# Nanobody substitutions against an IclR family regulator

The target is an IclR family transcriptional regulator C-terminal domain-containing protein from Gammaproteobacteria.

Target sequence: GKSLLLYRSGIGKCLLAWQPAAVQQSIIEGLVWEQATPTTITHPQQLHEELARIRRQGWSYDNGEDYADVRCVAAPVFNANNELTAAISVVGTRLQINEEYRDYLAGKAIACARDISRL

Starting nanobody, numbered sequentially along the chain: EVQLVESGGGLVQPGGSLRLSCAASGFFFKYTEMYWVRQAPGKGLEWVSEISFENSTIKYPDSVKGRFTISRDNAKNTLYLQMNSLRPEDTAVYYCAKPNFDSSNPNSVYRGQGTLVTVSS

In silico complex, binder last:
């Protein structure tokens, strides 16, 4: 079966973005890079920049990086000890999730993830 | 750069009204949940109001419910707080706030410099 790929999925990049910097660096250094689609990130520096952007904006986006026709928005969930425990996501095709709808879905995903984190 | 700039504070008598404004920039205001929080002298930060980005979920604590109204104008990137029937215990610095996404604490907020509201006869 196919595993969730940390560098080319919305959920994977989301889970990486809130790891400590040393953990991120260690994981990224150990990655085996594969170009799955034209938009796959395959350079460590580009992934570091992407993770920083995800952390600043509060959500991650898969822009067809694993499957060219798939789009995914994800946001992190934390437990009562402020530990990352999960990511929630909304998945669709490139026709279902255009740029404006992506931003709307990001807002919904963030709000939902933060409500869950407050339980 | 994220900026939240509060205005509209001042001195008002008990029973009076004030409308606070918050000019927001540097983030997707339209798709961001927004809050008002306040800090009374010698006290901690207290949540005052919350509004979802599509204006569908609005929340208040019992201490201000029925007296305060949060609203937003997404075209102007502006958040508002209408405060009516003001009481001396509402005296505080009022801050516009947004989620602090750099923090793993979901209650952590990024806030502006604040605007002082003094309710006194």
């Amino acid at each position: 079966g196919k595993s969730l790929l940390l560098y080319r999925s919305g959920i994977g990049k989301c889970l990486l973005a809130w790891q400590p910097a040393a953990v991120q660096q260690s994981i990224i250094e150990g990655l085996v890079w594969e170009q799955a689609t034209p938009t796959t990130i395959t350079h460590p520096q580009q992934l570091h920049e992407e993770l920083a952007r995800i952390r600043r904006q509060g959500w991650s986006y898969d822009n067809g990086e694993d499957y060219a026709d798939v789009r995914c928005v994800a946001a992190p969930v934390f437990n009562a000890n402020n530990e990352l425990t999960a990511a929630i996501s909304v998945v669709g095709t490139r026709l279902q999730i255009n740029e404006e709808y992506r931003d709307y879905l990001a807002g919904k995903a963030i709000a939902c993830a933060r409500d869950i984190s407050r339980l | 750069e994220v900026q939240l700039v509060e205005s509209g504070g001042g001195l008002v008598q008990p029973g009076g009204s004030l409308r606070l404004s918050c000019a927001a920039s540097g983030f997707f205001f339209k798709y961001t949940e927004m809050y008002w929080v306040r800090q009374a002298p010698g006290k901690g930060l207290e949540w005052v109001s919350e509004i979802s980005f599509e204006n569908s979920t609005i929340k208040y604590p019992d201490s201000v419910k029925g007296r305060f109204t949060i609203s937003r104008d997404n075209a102007k990137n502006t958040l508002y707080l209408q405060m009516n029937s003001l009481r001396p215990e509402d005296t505080a610095v009022y801050y516009c706030a947004k989620p602090n996404f750099d923090s793993s604490n979901p209650n952590s907020v990024y806030r502006g410099q604040g605007t002082l509201v003094t309710v006194s006869s």

All structures and binding changes described here are computed predictions, not laboratory measurements.

## 1. Phe101Leu

Which way does affinity for the target move with Phe101Leu?

Prediction: Sharply downward. The starting design remains the template, the best design so far, on which each mutant is built.

In the binder's CDR3 loop, Phe101 rests against target Gln57, Gly58 and Ile110 and makes a backbone hydrogen bond to target Trp18. The leucine mutant cannot be placed reliably on the target, suggesting that a smaller, branched side chain is a poor substitute for the flat ring.

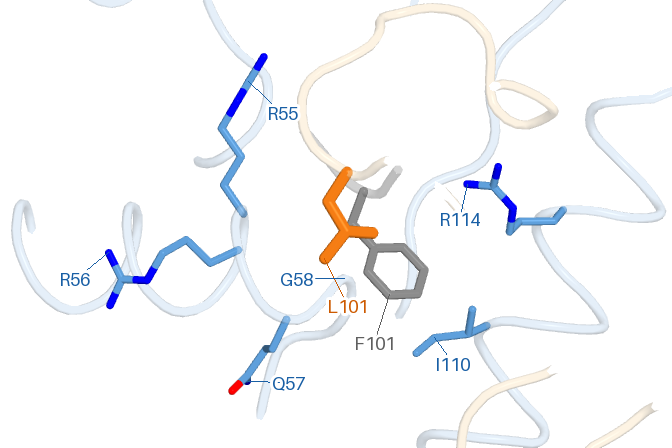
Phe101Leu overlaid on the template's pose near target Gln57, Gly58 and Ile110, with the old side chain gray, the new one orange and target residues blue. Here and below, any dashes link polar atoms that lie close in one sampled model; the text goes by what most predictions agree on, which may be fewer bonds.

## 2. Glu54Asp, Phe101Leu and Ser104Pro

What is the expected outcome of combining Glu54Asp, Phe101Leu and Ser104Pro?

Prediction: Binding is likely much impaired relative to the template.

Besides removing the Phe101 ring, this mutant shortens CDR2's Glu54, which forms a salt bridge with target Lys108. It also replaces CDR3's Ser104, which touches target Phe78 and Asn82 and hydrogen-bonds to the latter's backbone. No dependable pose emerges. Phe101Leu alone could account for the loss, so the other substitutions cannot be judged.

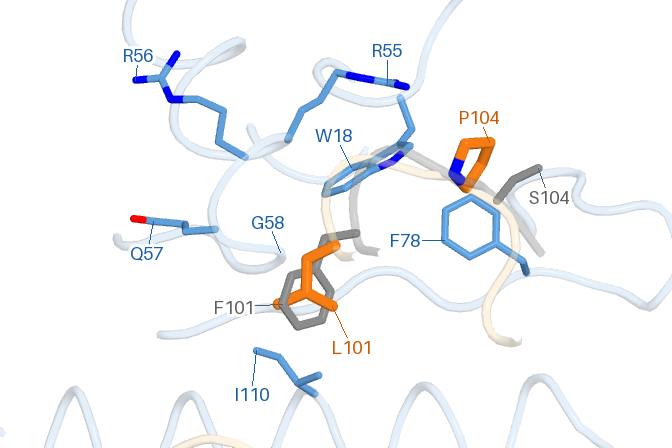
Phe101Leu and Ser104Pro near target Trp18, Phe78 and Ile110.

## 3. Phe53Gln, Phe101Gln and Ser104Leu

Is the mutant with Phe53Gln, Phe101Gln and Ser104Leu predicted to strengthen or weaken binding?

Prediction: To weaken it greatly.

Phe53 in CDR2 lies against target Tyr104, Gly107 and Lys108. Both it and Phe101 become flexible, polar glutamines, while Ser104 loses its hydroxyl. The binding mode becomes uncertain. Lost aromatic packing is a plausible cause, though the substitutions cannot be separated.

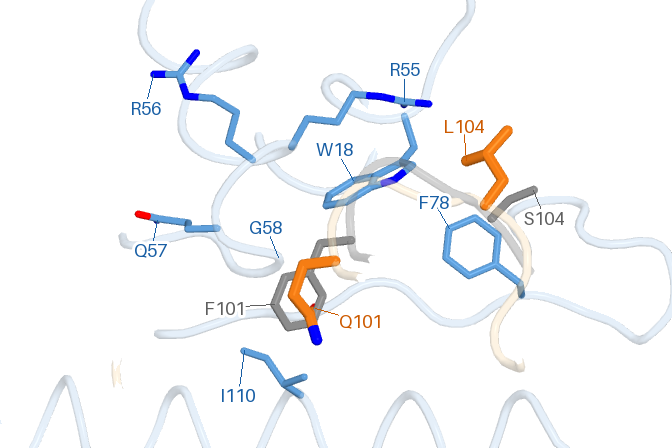
Phe101Gln and Ser104Leu near target Trp18, Phe78 and Ile110.

## 4. Ser104Phe

Is Ser104Phe likely to strengthen binding?

Prediction: No, it probably weakens it.

The binder's small serine sits by target Phe78, on a strand, and Asn82, in a loop. Another ring could in principle pack with Phe78, but this mutant finds no convincing placement. Phenylalanine may be too bulky here.

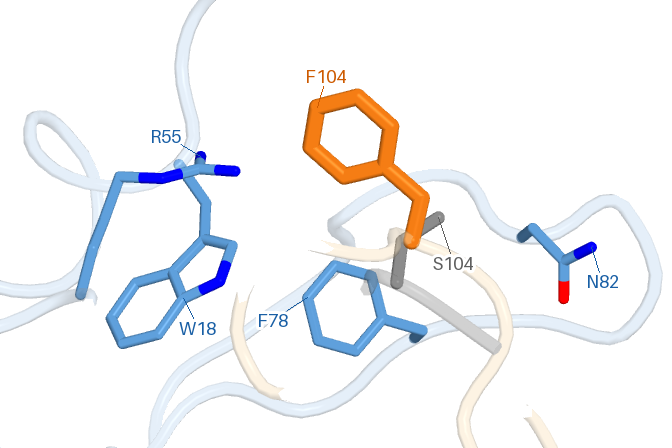
Ser104Phe beside target Phe78 and Asn82.

## 5. Asp102Trp

If the template acquires Asp102Trp, which way would binding move?

Prediction: Upward, most likely. This mutant becomes the template.

Asp102 in CDR3 forms a salt bridge and a backbone hydrogen bond with target Arg55. Tryptophan gives up the charge pairing but spreads over target Ala52, Arg55 and Arg56, keeps the backbone bond and adds a backbone-to-backbone bond with Arg55. Arginine's long chain and flat tip suit an aromatic partner, so covering this helical patch may be worth more than the salt bridge.

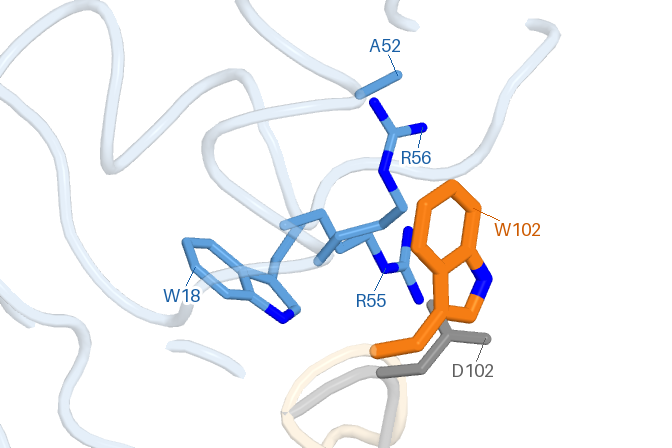
Asp102Trp beside target Ala52, Arg55 and Arg56.

## 6. Phe53Asp

In which direction does affinity move with Phe53Asp?

Prediction: Steeply downward.

In this template, binder Phe53 covers target Gly107 and Lys108. Aspartate could conceivably pair with the lysine, yet no reliable complex results. Glycine leaves the helix surface open to a ring, and a short, charged side chain probably cannot cover it.

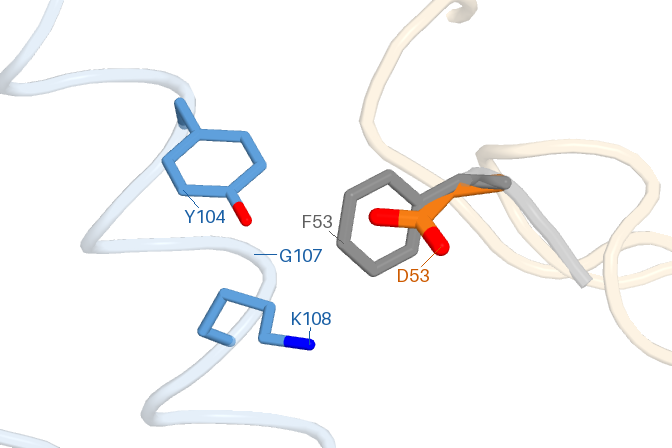
Phe53Asp overlaid on the template's pose near target Tyr104, Gly107 and Lys108.

## 7. Tyr35Pro

How is Tyr35Pro expected to compare with the template?

Prediction: Binding is likely to be severely impaired.

Tyr35, at the end of CDR1, only grazes target Arg114 and Arg118 in this template, so direct contacts hardly explain why the mutant lacks a clear pose. Proline may distort the nanobody's backbone, or the tyrosine may support the binding loops.

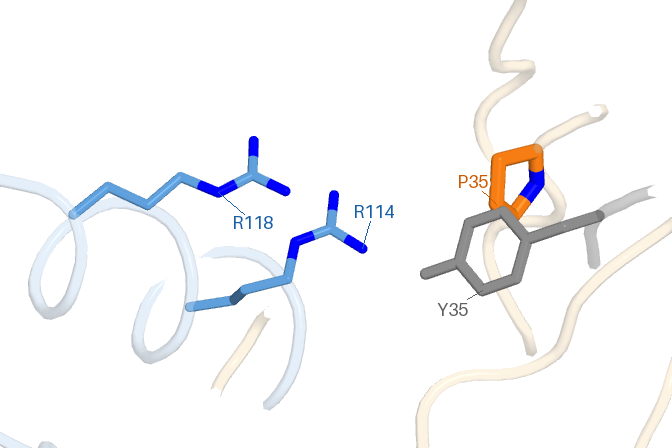
Tyr35Pro near target Arg114 and Arg118.

## 8. Tyr31Trp

Is Tyr31Trp predicted to strengthen or weaken binding?

Prediction: To weaken it substantially.

Tyr31 in CDR1 nestles against target Asp103 and Tyr104. Tryptophan keeps the aromatic character, but the mutant's position on the target is unresolved. The wider double ring may not fit this helical surface.

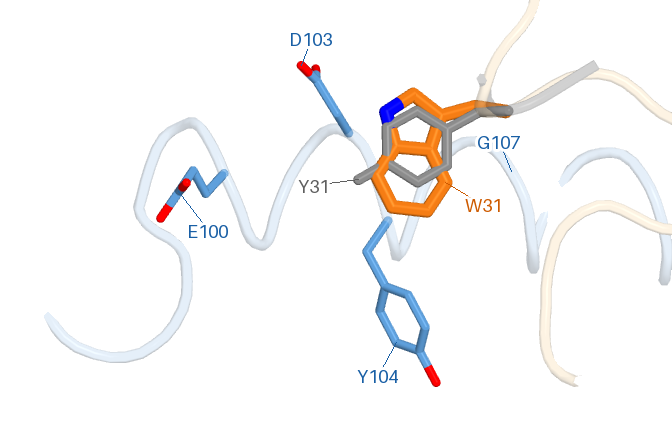
Tyr31Trp beside target Glu100, Asp103 and Tyr104.

## 9. Pro99Tyr

Is Pro99Tyr likely to improve binding?

Prediction: No, it probably weakens it a great deal.

Pro99, at the base of CDR3, leans on target Arg114. With tyrosine, no trustworthy arrangement is found. Proline's rigidity may set the loop's course, and a large ring could also crowd the arginine.

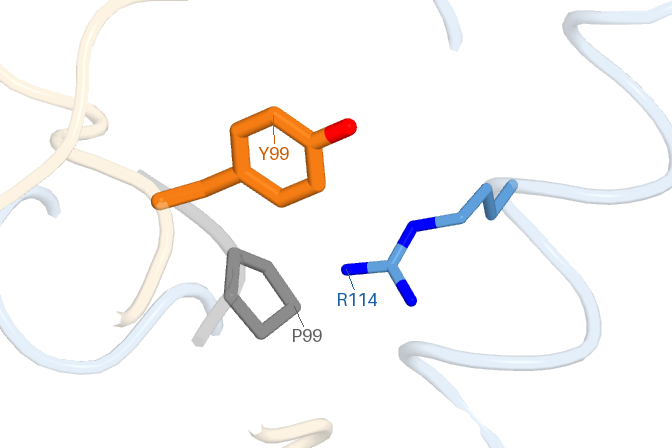
Pro99Tyr beside target Arg114.

## 10. Tyr35Gln

Supposing the template takes on Tyr35Gln, where would binding go?

Prediction: Far downward, most likely.

Binder Tyr35's light contact with target Arg114 and Arg118 again explains little. Glutamine lacks proline's backbone constraint yet also leaves the pose in doubt, which suggests that the tyrosine side chain itself matters, perhaps as support for nearby loops.

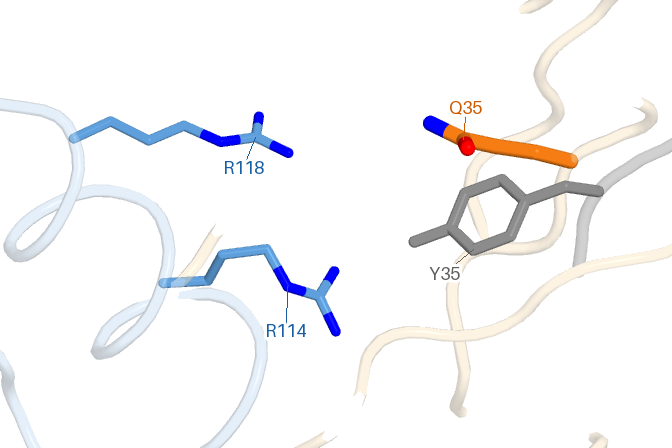
Tyr35Gln near target Arg114 and Arg118.

## 11. Phe28Asn

Which way does Phe28Asn move affinity?

Prediction: Upward. It joins Asp102Trp in the template.

Phe28 in CDR1 merely brushes target Trp59 and Asp103, whereas asparagine hydrogen-bonds to Asp103. Nearby, target Glu100 gains a salt bridge with binder Lys30, plus packing and a hydrogen bond with binder Tyr31. A small hydrogen-bond donor seems to suit this acidic patch better than a loosely engaged ring.

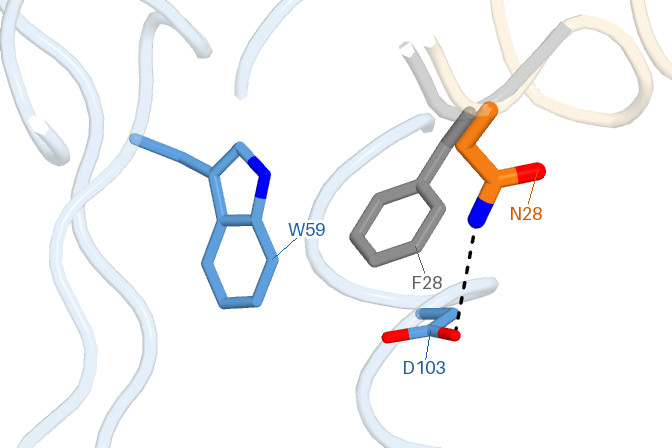
Phe28Asn beside target Trp59 and Asp103.

## 12. Phe53Trp

What binding outcome is expected for Phe53Trp?

Prediction: Likely far poorer than the template's.

Binder Phe53 fits against target Tyr104, Gly107 and Lys108, while the tryptophan mutant has no well-defined placement. Since both a larger aromatic and a small acid fare badly, the site appears to select for size and shape as well as hydrophobicity.

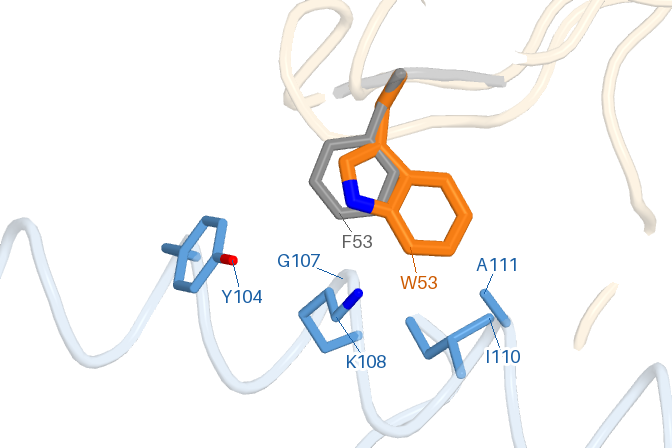
Phe53Trp overlaid on the template's pose near target Tyr104, Gly107, Lys108 and Ala111.

## 13. Asn55Ser, Ser104Pro and Asn107Asp

Are Asn55Ser, Ser104Pro and Asn107Asp together predicted to strengthen or weaken binding?

Prediction: To strengthen it. All three enter the template.

Binder position 55, in CDR2, makes no lasting target contact before or after. In CDR3, Pro104 keeps serine's packing with target Phe78 and Asn82. Asn107 skims target Arg114 and Arg118, and Asp107 skims only Arg118. Elsewhere, binder Phe101 gains packing with Arg114, while binder Lys30 and Tyr31 release target Glu100.

Proline may stiffen the loop, and aspartate may complement the nearby positive charge, but no single substitution can be credited.

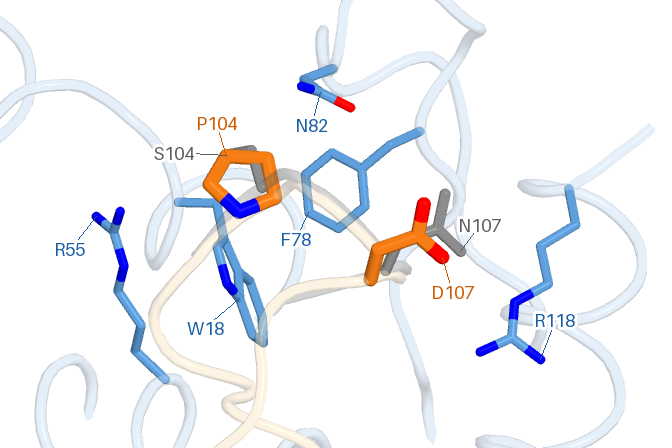
Ser104Pro and Asn107Asp near target Phe78, Asn82 and Arg118.

## 14. Glu50Asp

Is Glu50Asp likely to strengthen binding?

Prediction: No, it is probably neutral. The template keeps Glu50.

Glu50 in CDR2 just reaches target Arg118, and the shorter aspartate has no consistent contact. Binder Glu33 gains a salt bridge with target Arg114, and binder Lys30 and Tyr31 regain their polar links to target Glu100. These bring no net benefit, perhaps because such interactions compete with water.

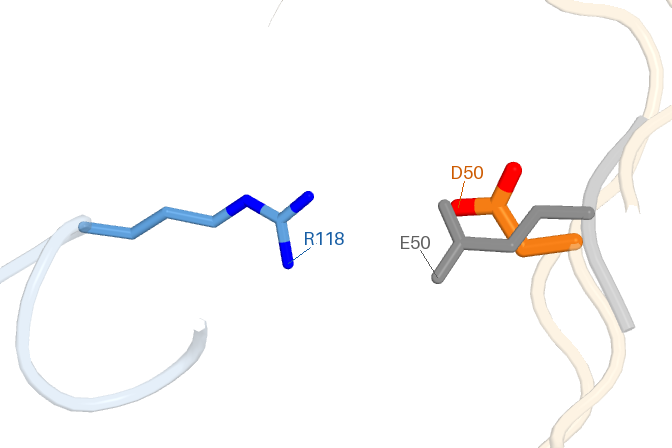
Glu50Asp near target Arg118.

## 15. Pro99Tyr

If the current template, with its altered CDR3, acquires Pro99Tyr, which way would binding move?

Prediction: Strongly downward, most likely.

Binder Pro99 still rests on target Arg114, and tyrosine again leaves the complex ill defined. The apparent need for a compact, rigid residue survives the changes further along the loop.

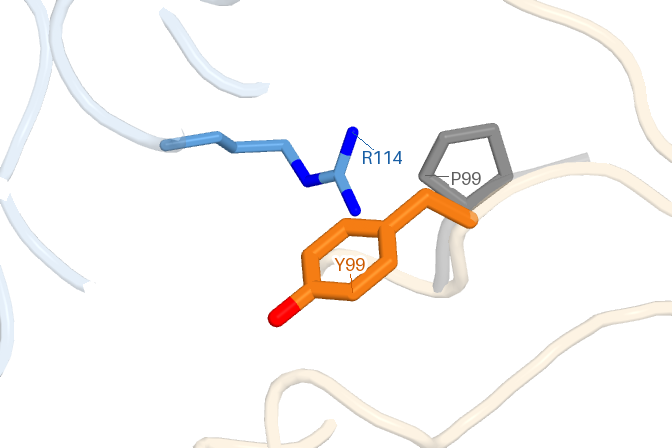
Pro99Tyr beside target Arg114.

## 16. Phe101Tyr, Trp102Asp and Pro104Asp

Where does affinity move with Phe101Tyr, Trp102Asp and Pro104Asp?

Prediction: A long way down.

This mutant adds a hydroxyl to the ring lying on target Gln57, Gly58, Ile110 and Arg114. It also puts acids in place of the tryptophan covering target Ala52, Arg55 and Arg56 and the proline touching target Phe78 and Asn82. No credible pose remains. CDR3 probably becomes too polar to pack well, though each substitution's share is unknown.

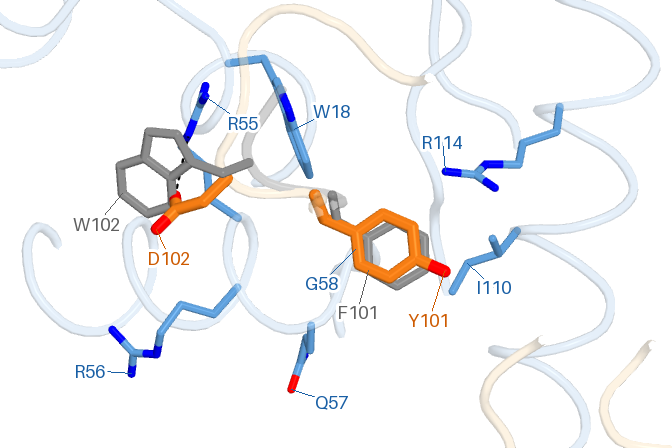
Phe101Tyr and Trp102Asp near target Arg55, Arg56, Gly58 and Ile110.

## 17. Phe101Leu

What is the expected outcome of Phe101Leu on the current template?

Prediction: Binding is likely impaired, so Phe101 stays.

This time a pose can be modelled. Leucine still touches target Gly58, Ile110 and Arg114, but loses the packing with Gln57 and the backbone hydrogen bond to Trp18. Binder Trp102 loses its contact with target Ala52 and its backbone-to-backbone bond with Arg55, and binder Glu33 loses a salt bridge with target Arg118.

Binder Asn105 gains a backbone hydrogen bond to target Arg114, and binder Pro106 gains packing with target Arg114 and Ser117, but these do not compensate. The ring seems to help seat the neighbouring tryptophan as well as fill its own site.

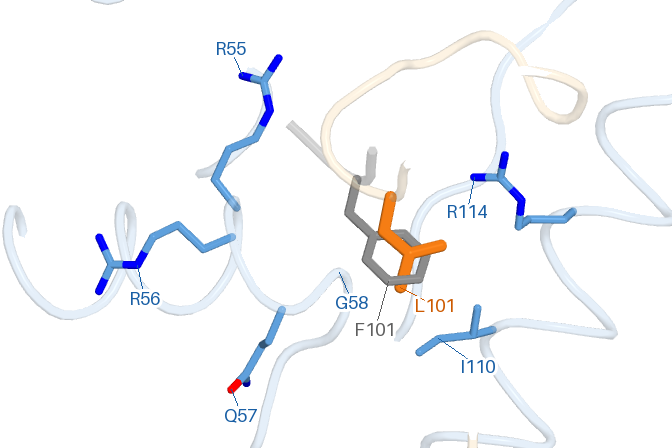
Phe101Leu beside target Gln57, Gly58, Ile110 and Arg114.

## The best design and what the target wants

The best design is mutant 13, which carries Phe28Asn, Asn55Ser, Asp102Trp, Ser104Pro and Asn107Asp. Its predicted binding is far better than the starting design's, and its interface is modelled with confidence.

Final sequence: EVQLVESGGGLVQPGGSLRLSCAASGFNFKYTEMYWVRQAPGKGLEWVSEISFESSTIKYPDSVKGRFTISRDNAKNTLYLQMNSLRPEDTAVYYCAKPNFWSPNPDSVYRGQGTLVTVSS

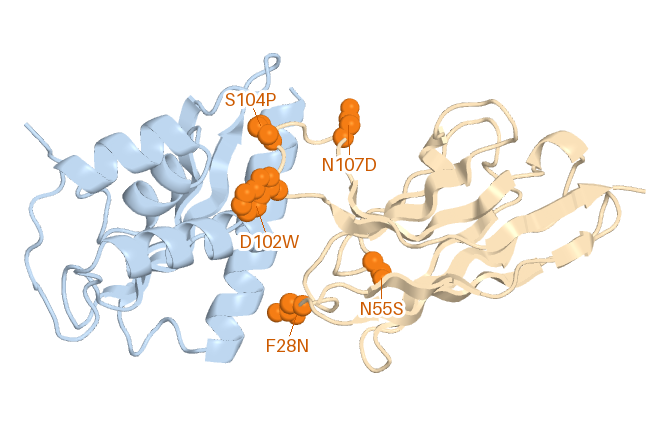
The whole final complex, with the target pale blue, the binder pale orange and side chains that differ from the start as orange spheres.

The predictions favor well-fitted aromatic side chains at the core of the interface. Binder Phe101 lies over target Gln57, Gly58, Ile110 and Arg114, and binder Trp102 over target Ala52, Arg55 and Arg56. Binder Phe53 covers target Tyr104, Gly107 and Lys108, while binder Tyr31 meets target Asp103 and Tyr104.

Around this core, they favor a small hydrogen-bond donor at binder position 28, proline at 99, a compact residue at 104 and tyrosine at 35, despite its slight contact. Binder Glu33 and Glu54 pair with target Arg118 and Lys108 respectively, though neither is tested alone.

The predictions argue against replacing the rings at binder positions 35, 53 and 101 with non-aromatic side chains, and against large additions of bulk at 31, 53, 99 or 104. On this target, they appear to reward close-fitting packing more than extra salt bridges.